Substitutions in a minibinder against ribosomal protein bL17

The target is large ribosomal subunit protein bL17 from Baumannia cicadellinicola subsp. Homalodisca coagulata.

Target sequence: MRHRKCGRKLNRNSSHLHAMLRNMAASLIINEVIKTTLPKAKELPRVVEPLITLAKHDNIANRRLVFAKIRSNEIVSKLFRELGPRFLNRTGGYTRILKCGFRAGDNAPMAYIEFVDRISANNSKDIN

Starting binder sequence: DDEDDLLDELIELMAEYYKNDGKASPEMIEELEALIEEAAFDGNDEIVELAKEFKEYIEENAQ

In silico complex, binder last:
């Protein structure tokens, strides 16, 4: 939430951070699971989940807004045609984070981040 | 740089609108109007257009 001129922009993200999170969001949308550091896995839902919420409501304004962020017709199409309908009955929490140890060398904490209903495709094979 | 921040704020605002069952609180409308003014001051015509489309969308669905 933006404060009414009181704080202005107290904590600006660098353009490098914005580009990295945008690219990671694109990768998550395409692959539905990615591996990254734990801090970045915790930041990524703040970017991706609003996009999924918008994608549940397919209209021109939302398409333009998502395109302005992602700049890829392929990713926008997947969001609106596939991910939006998939999460239609969920009000949030579209992603989950699975801690997966530490990276060799610098010992960075690592995690997978994935969409919660990613497993649904496999479950269709198991229907009795 | 500042354009990415305003875009992110607009995206979060629209997502909040939809999470509120398509209801725009007075505070939300005030934030949207402030965002339009800030984007216009910065000369960011794309964000101004996007935010005005959202405002129009809200007004249509309030009826």
């Amino acid at each position: 939430m933006r404060h009414r001129k009181c704080g202005r922009k107290l904590n600006r993200n660098s353009s490098h951070l914005h580009a990295m999170l945008r690219n990671m969001a694109a990768s998550l949308i395409i692959n539905e699971v990615i591996k990254t550091t734990l801090p970045k896995a915790k930041e990524l839902p703040r970017v991706v989940e609003p996009l999924i919420t918008l994608a549940k409501h397919d209209n021109i304004a939302n398409r333009r807004l998502v395109f302005a962020k992602i700049r890829s017709n392929e990713i926008v199409s997947k969001l609106f045609r596939e991910l939006g309908p998939r999460f239609l009955n969920r009000t949030g929490g579209y992603t989950r984070i699975l801690k997966c140890g530490f990276r060799a060398g610098d010992n960075a904490p690592m995690a997978y981040i994935e969409f919660v209903d990613r497993i649904s495709a496999n479950n269709s094979k198991d229907i009795n | 740089d500042d354009e990415d921040d305003l875009l992110d704020e607009l995206i979060e605002l629209m997502a909040e609108y939809y999470k509120n069952d398509g209801k725009a609180s007075p505070e939300m409308i005030e934030e949207l109007e402030a965002l339009i003014e800030e984007a216009a001051f910065d000369g960011n015509d794309e964000i101004v257009e996007l935010a005005k489309e959202f405002k129009e969308y809200i007004e249509e669905n309030a009826q």

All structures are computed, so every effect on binding is a prediction rather than a measurement.

1. The first round applies E38D and E46L to the starting design, the initial template. Binder Glu38 and Glu46 form salt bridges with target Arg2 and Arg71, respectively. Predicted binding is essentially unchanged, and the template stays. Asp38 pairs with target Arg2 and Lys5, while Leu46 only grazes target Arg64 and Ala68, so gains and losses may cancel.

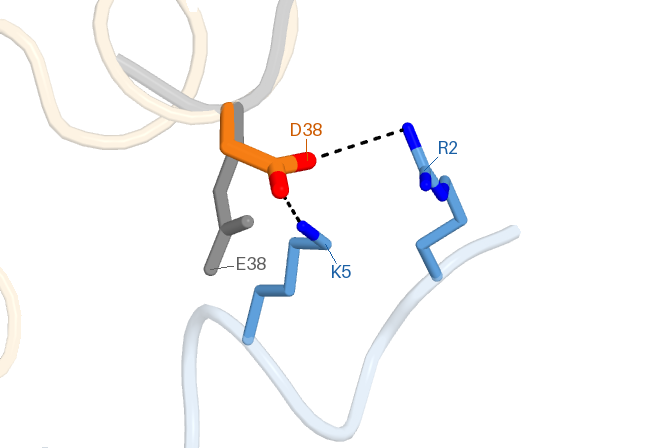
E38D near target Arg2 and Lys5, with the old binder overlaid on the new pose (old side chain gray, new orange, target residues blue). Throughout, dashed lines are the polar contacts of just the one model drawn; the text counts only contacts that most of the models share.

2. D4Y accompanies E46L, which again replaces the partner of target Arg71. Binder Asp4, in helix 1, rests against target His18 and pairs with Arg22. Predicted binding is reduced, and both substitutions are dropped. Tyr4 still meets His18 but offers Arg22 only a hydrogen bond. Losing two salt bridges together is a plausible cause.

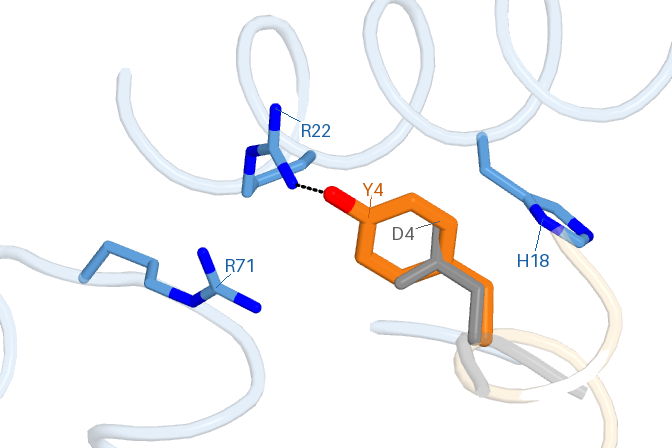
D4Y with target His18, Arg22 and Arg71.

3. D4L replaces the same aspartate, while L50W enlarges a helix 3 residue lying against target Arg64 and Leu65. The pair is predicted to destabilize the complex and is discarded. Trp50 adds target Ala68, but Leu4 hardly engages, the binder shifts, and its bridges to target Arg2, Arg22 and Arg71 disappear. Lost charge or added bulk could be responsible.

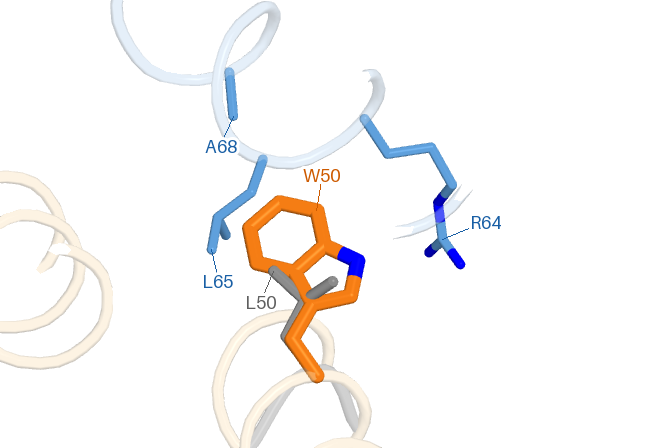
L50W with target Arg64, Leu65 and Ala68, the old binder overlaid on the new pose.

4. D2Q alters the binder aspartate paired with target Arg12, and E30Y a helix 2 residue without lasting target contact. Predicted binding is about the same, so neither is kept. Neither new side chain engages the target, suggesting that the Arg12 bridge is dispensable.

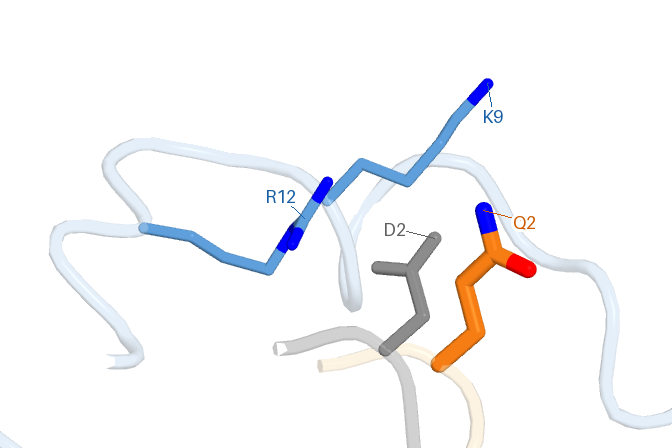
D2Q with target Lys9 and Arg12.

5. Y18F is combined with E53Q. Binder Tyr18 lies against target Leu54, His57 and Asn62 and hydrogen-bonds to Asn59 and Asn62; binder Glu53 touches target Ala61 and pairs with Arg64. The template stands, with predicted binding effectively unchanged. Phe18 preserves the ring's packing and Gln53 hydrogen-bonds to Arg64, so both the hydroxyl and the charge appear expendable.

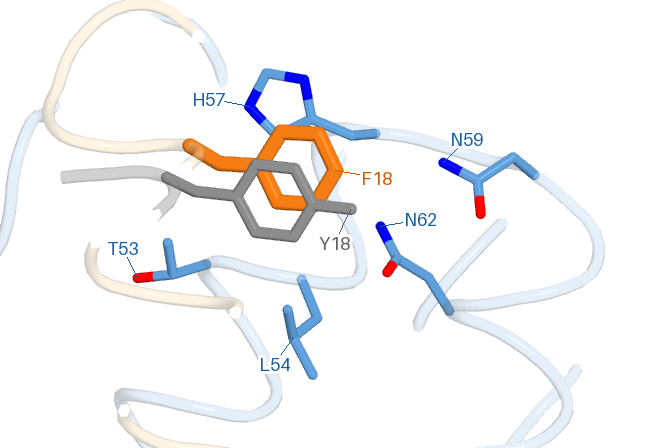
Y18F with target Thr53, Leu54, His57, Asn59 and Asn62.

6. D4E lengthens the acid beside target His18 and Arg22, and Y57Q replaces a tyrosine that grazes target Asn59. Predicted binding is improved, and this design becomes the template. Glu4 keeps both partners and also pairs with target Lys69, while Gln57 makes no lasting contact. Binder Lys19 gains target Thr53, and binder Phe54 gains target Ala61 and Asn62. Glutamate's extra reach plausibly helps, although neither substitution is tested alone.

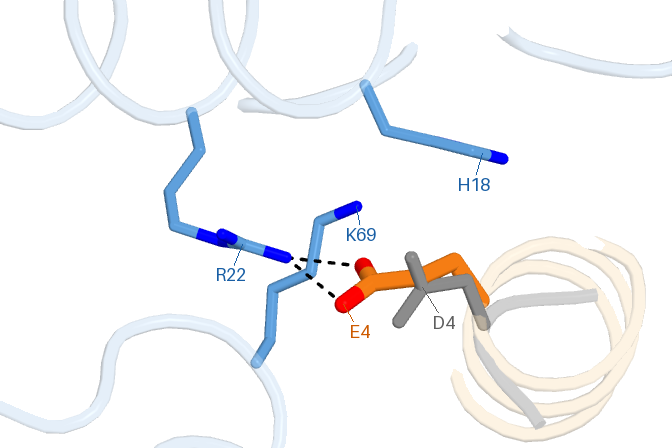
D4E with target His18, Arg22 and Lys69.

7. L7F and E46L alter binder Leu7, which sits against target Ala68 and Lys69, and Glu46, paired with target Arg71. They are predicted to destabilize the complex and are dropped. Phe7 retains only Ala68, and Leu46 grazes target Arg64. Binder Glu4 trades Lys69 for Arg71, suggesting that the bulky ring disturbs the arrangement around Lys69.

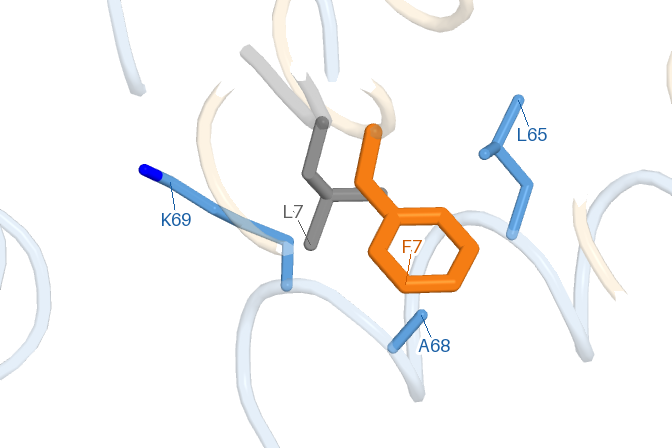
L7F with target Leu65, Ala68 and Lys69.

8. E9Q and F41V affect binder Glu9, now without a steady partner, and Phe41, which brushes target Met1. Predicted binding is roughly unchanged, and the template remains. Neither replacement holds a target contact, consistent with peripheral positions.

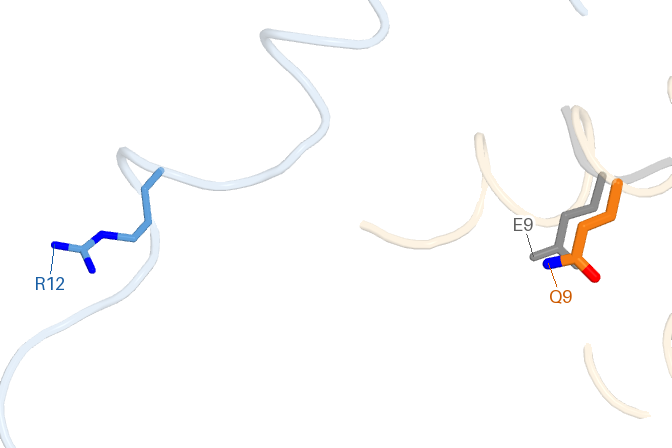
E9Q with target Arg12.

9. Y18L removes the ring lying against target Leu54, His57 and Asn62, and F41I the one near target Met1. Predicted binding is reduced, so neither is retained. Ile41 makes no lasting contact. Leu18 touches target Thr53, Leu54 and His57 but loses Asn62, and binder Phe54 loses its target packing. Since Phe18 and Val41 were tolerated, the missing ring at position 18 is the likelier cause.

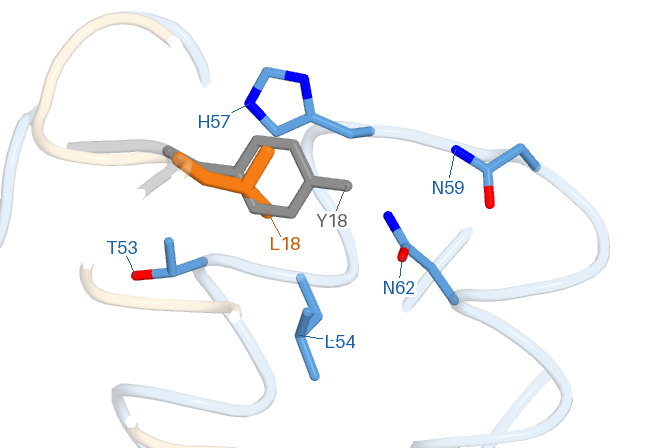
Y18L with target Thr53, Leu54, His57, Asn59 and Asn62.

10. D5N and K19N change binder Asp5, hydrogen-bonded to target His18, and Lys19, resting on target Thr53. The complex is predicted to be about as stable, leaving the template in place. Asn5 preserves the hydrogen bond, which apparently needs no charge, while Asn19 only skims Thr53.

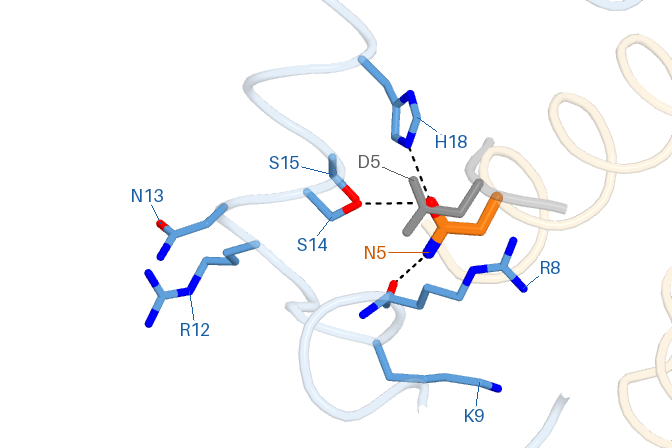
D5N with nearby target residues, including Arg12, Ser15 and His18.

11. D2Q and Y18F now appear together. Binder Asp2 only brushes target Arg12, while binder Tyr18 meets target Leu54 and His57 and hydrogen-bonds to Asn62. Predicted binding is largely unchanged, and neither is adopted. Gln2 has no steady partner, and Phe18 packs as before without the hydrogen bond, again pointing to the ring as the useful part.

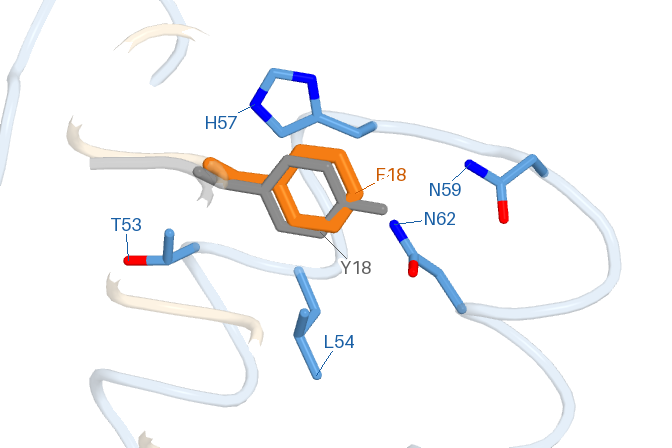
Y18F with target Thr53, Leu54, His57, Asn59 and Asn62.

12. E4R reverses the charge facing target Arg22 and Lys69, and L50V shortens the side chain on target Arg64 and Leu65. The combination is predicted to destabilize the complex and is set aside. Val50 keeps both contacts, whereas Arg4 loses the salt bridges and places positive charge near Arg22. Unfavorable electrostatics is the more likely explanation.

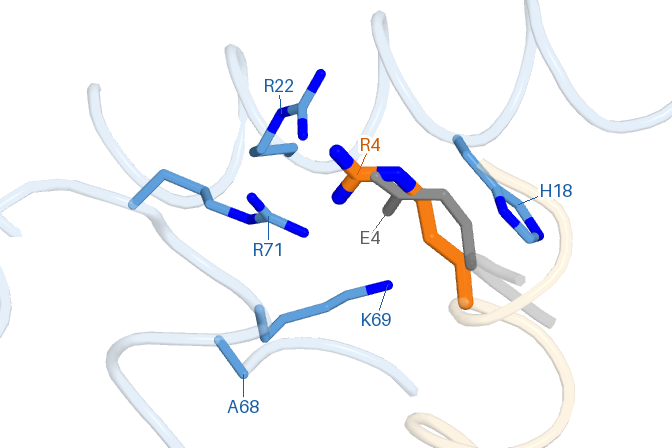
E4R with target His18, Arg22, Ala68, Lys69 and Arg71.

13. L6P and E12M both fall in binder helix 1, where Leu6 has no lasting target contact and Glu12 grazes target Arg46 and Pro50. Predicted binding is reduced, and the template is retained. Met12 only skims Pro50, the binder moves, and its Glu4 loses both salt bridges. Proline lacks the amide hydrogen used in helical bonding, so it may distort this segment without touching the target.

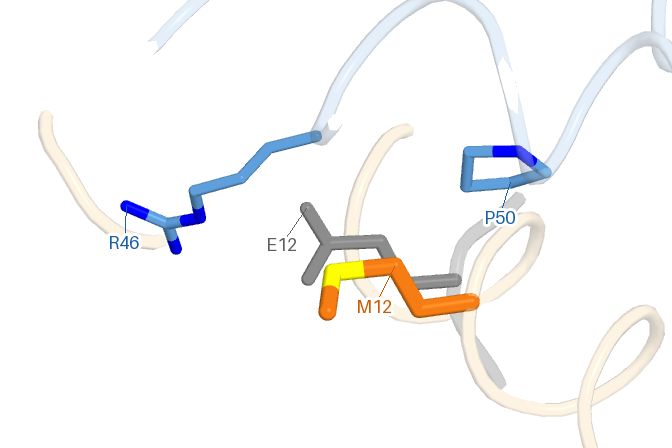
E12M with target Arg46 and Pro50.

14. K19R and D42E conserve charge at binder Lys19, against target Thr53, and Asp42, which brushes target Met1. Predicted binding is practically unchanged, so both are left out. Arg19 lightly touches target Thr53 and Thr91, and Glu42 has no steady partner. The longer side chains seem to add little.

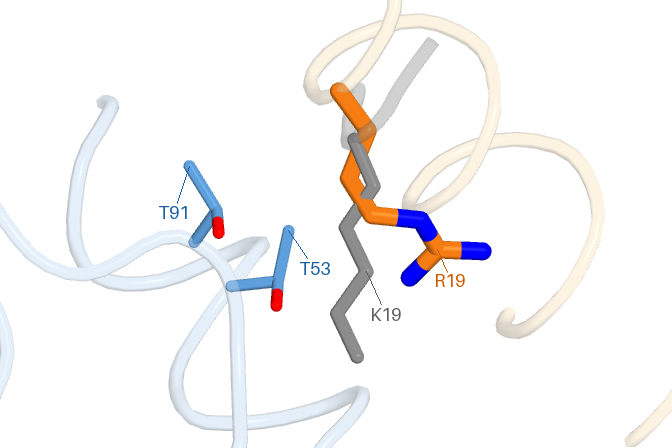
K19R with target Thr53 and Thr91.

15. D2M replaces the aspartate grazing target Arg12, and F54S removes a helix 3 ring lying against target Ala61, Asn62 and Leu65. The pair is predicted to stabilize the complex and enters the template. Met2 makes no lasting contact, and Ser54 scarcely reaches Leu65. However, binder Tyr18 regains its hydrogen bond to target Asn59, and binder Glu53 and Gln57 settle against target Arg64 and Asn59, respectively. A smaller residue may let helix 3 seat better, though Met2 could also contribute.

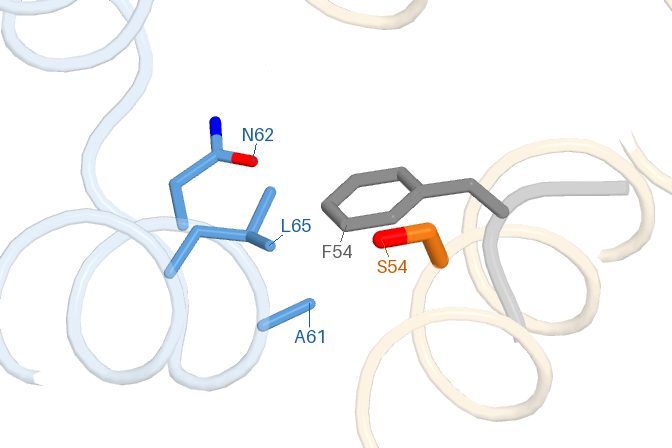
F54S with target Ala61, Asn62 and Leu65.

16. L7V shortens the leucine on target Ala68 and Lys69, while N61E changes a binder residue without steady target contact. Predicted binding is reduced, and both are discarded. Glu61 finds no partner and Val7 keeps both neighbors, but binder Glu4 loses target His18 and Lys69, and binder Tyr18 its bond to target Asn59. As in round 7, leucine may be the shape that best positions helix 1.

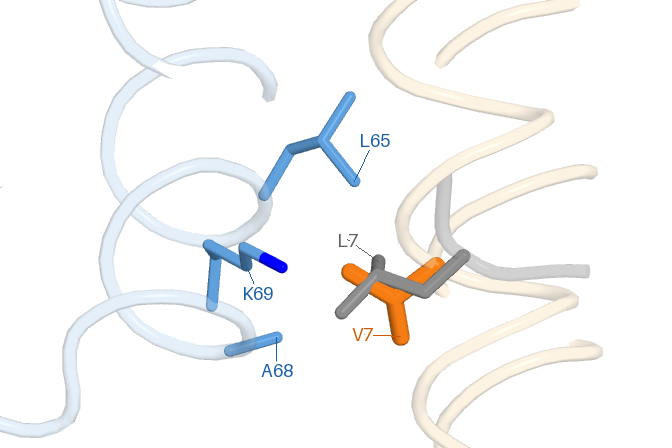
L7V with target Leu65, Ala68 and Lys69.

17. E46L returns with E59K. Binder Glu46 pairs with target Arg71, whereas binder Glu59 has no steady partner. Predicted binding is improved, and both are carried forward. Leu46 merely grazes target Arg64 and Lys59 stays unengaged, but binder Glu4 takes up Arg71 and binder Glu49 pairs with Arg64. These rearranged bridges may help. E46L brought no gain in three earlier pairings, however, so the benefit may depend on E59K or on this template.

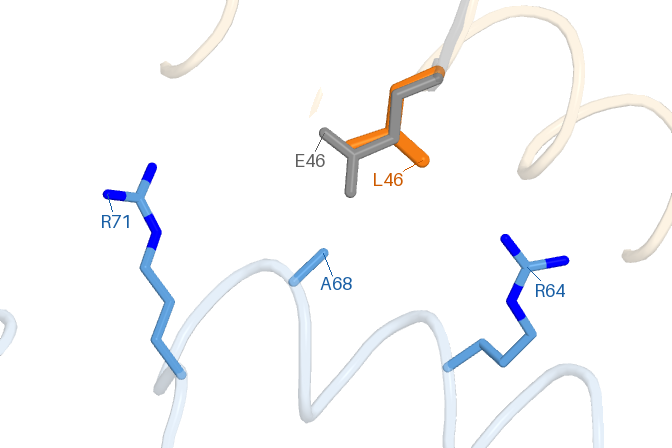
E46L with target Arg64, Ala68 and Arg71.

18. D1S alters the binder's first residue, which skims target Ser14, Ser15 and His18, and E49N removes an acid paired with target Arg64. Predicted binding is nearly unchanged, and the template holds. Ser1 remains marginal, Asn49 loses Arg64, and binder Glu4 loses target Lys69 and Arg71. The contacts do not explain why these losses cost so little.

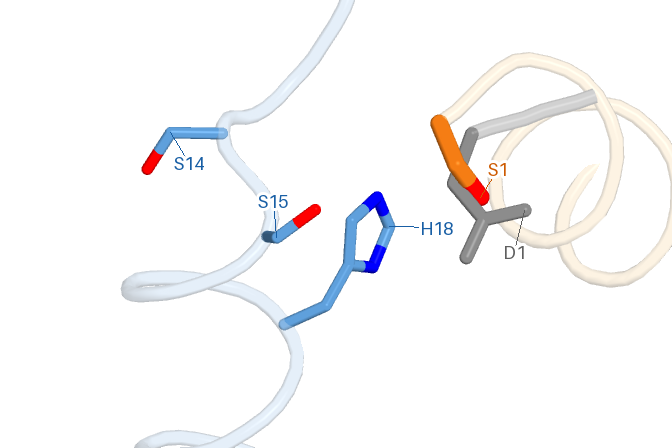
D1S with target Ser14, Ser15 and His18.

The best design comes from round 17 and carries D2M, D4E, E46L, F54S, Y57Q and E59K. Its predicted binding is greatly improved over the start, and its interface is modeled with confidence.

Final binder sequence: DMEEDLLDELIELMAEYYKNDGKASPEMIEELEALIEEAAFDGNDLIVELAKESKEQIKENAQ

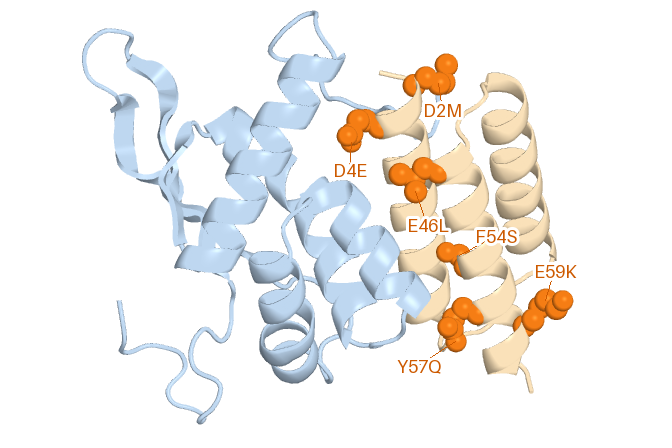
The final complex, with the target pale blue, the binder pale orange and side chains that differ from the start as orange spheres.

The predictions favor a binder with a nonpolar helical face bordered by acids. Binder Leu7, Leu10, Ile11, Met14 and Ala15 cover the target surface around Pro50, Leu51, Leu54, Leu65 and Ala68. Of these, only position 7 is varied, and designs with leucine fare better than those with phenylalanine or valine. Binder position 18 appears to need an aromatic ring, with the hydroxyl optional. Position 4 favors glutamate, which can reach target Arg22, Lys69 and Arg71, and binder Asp8 adds another bridge to Lys69. On helix 3, binder Glu49, Leu50 and Glu53 gather around target Arg64, where either acid seems replaceable, and position 54 can be small.

Because every round pairs two substitutions, these preferences remain inferences. Within that limit, the predictions argue against neutral or positive residues at binder position 4, leucine at 18, proline within helix 1 and, less certainly, resizing Leu50.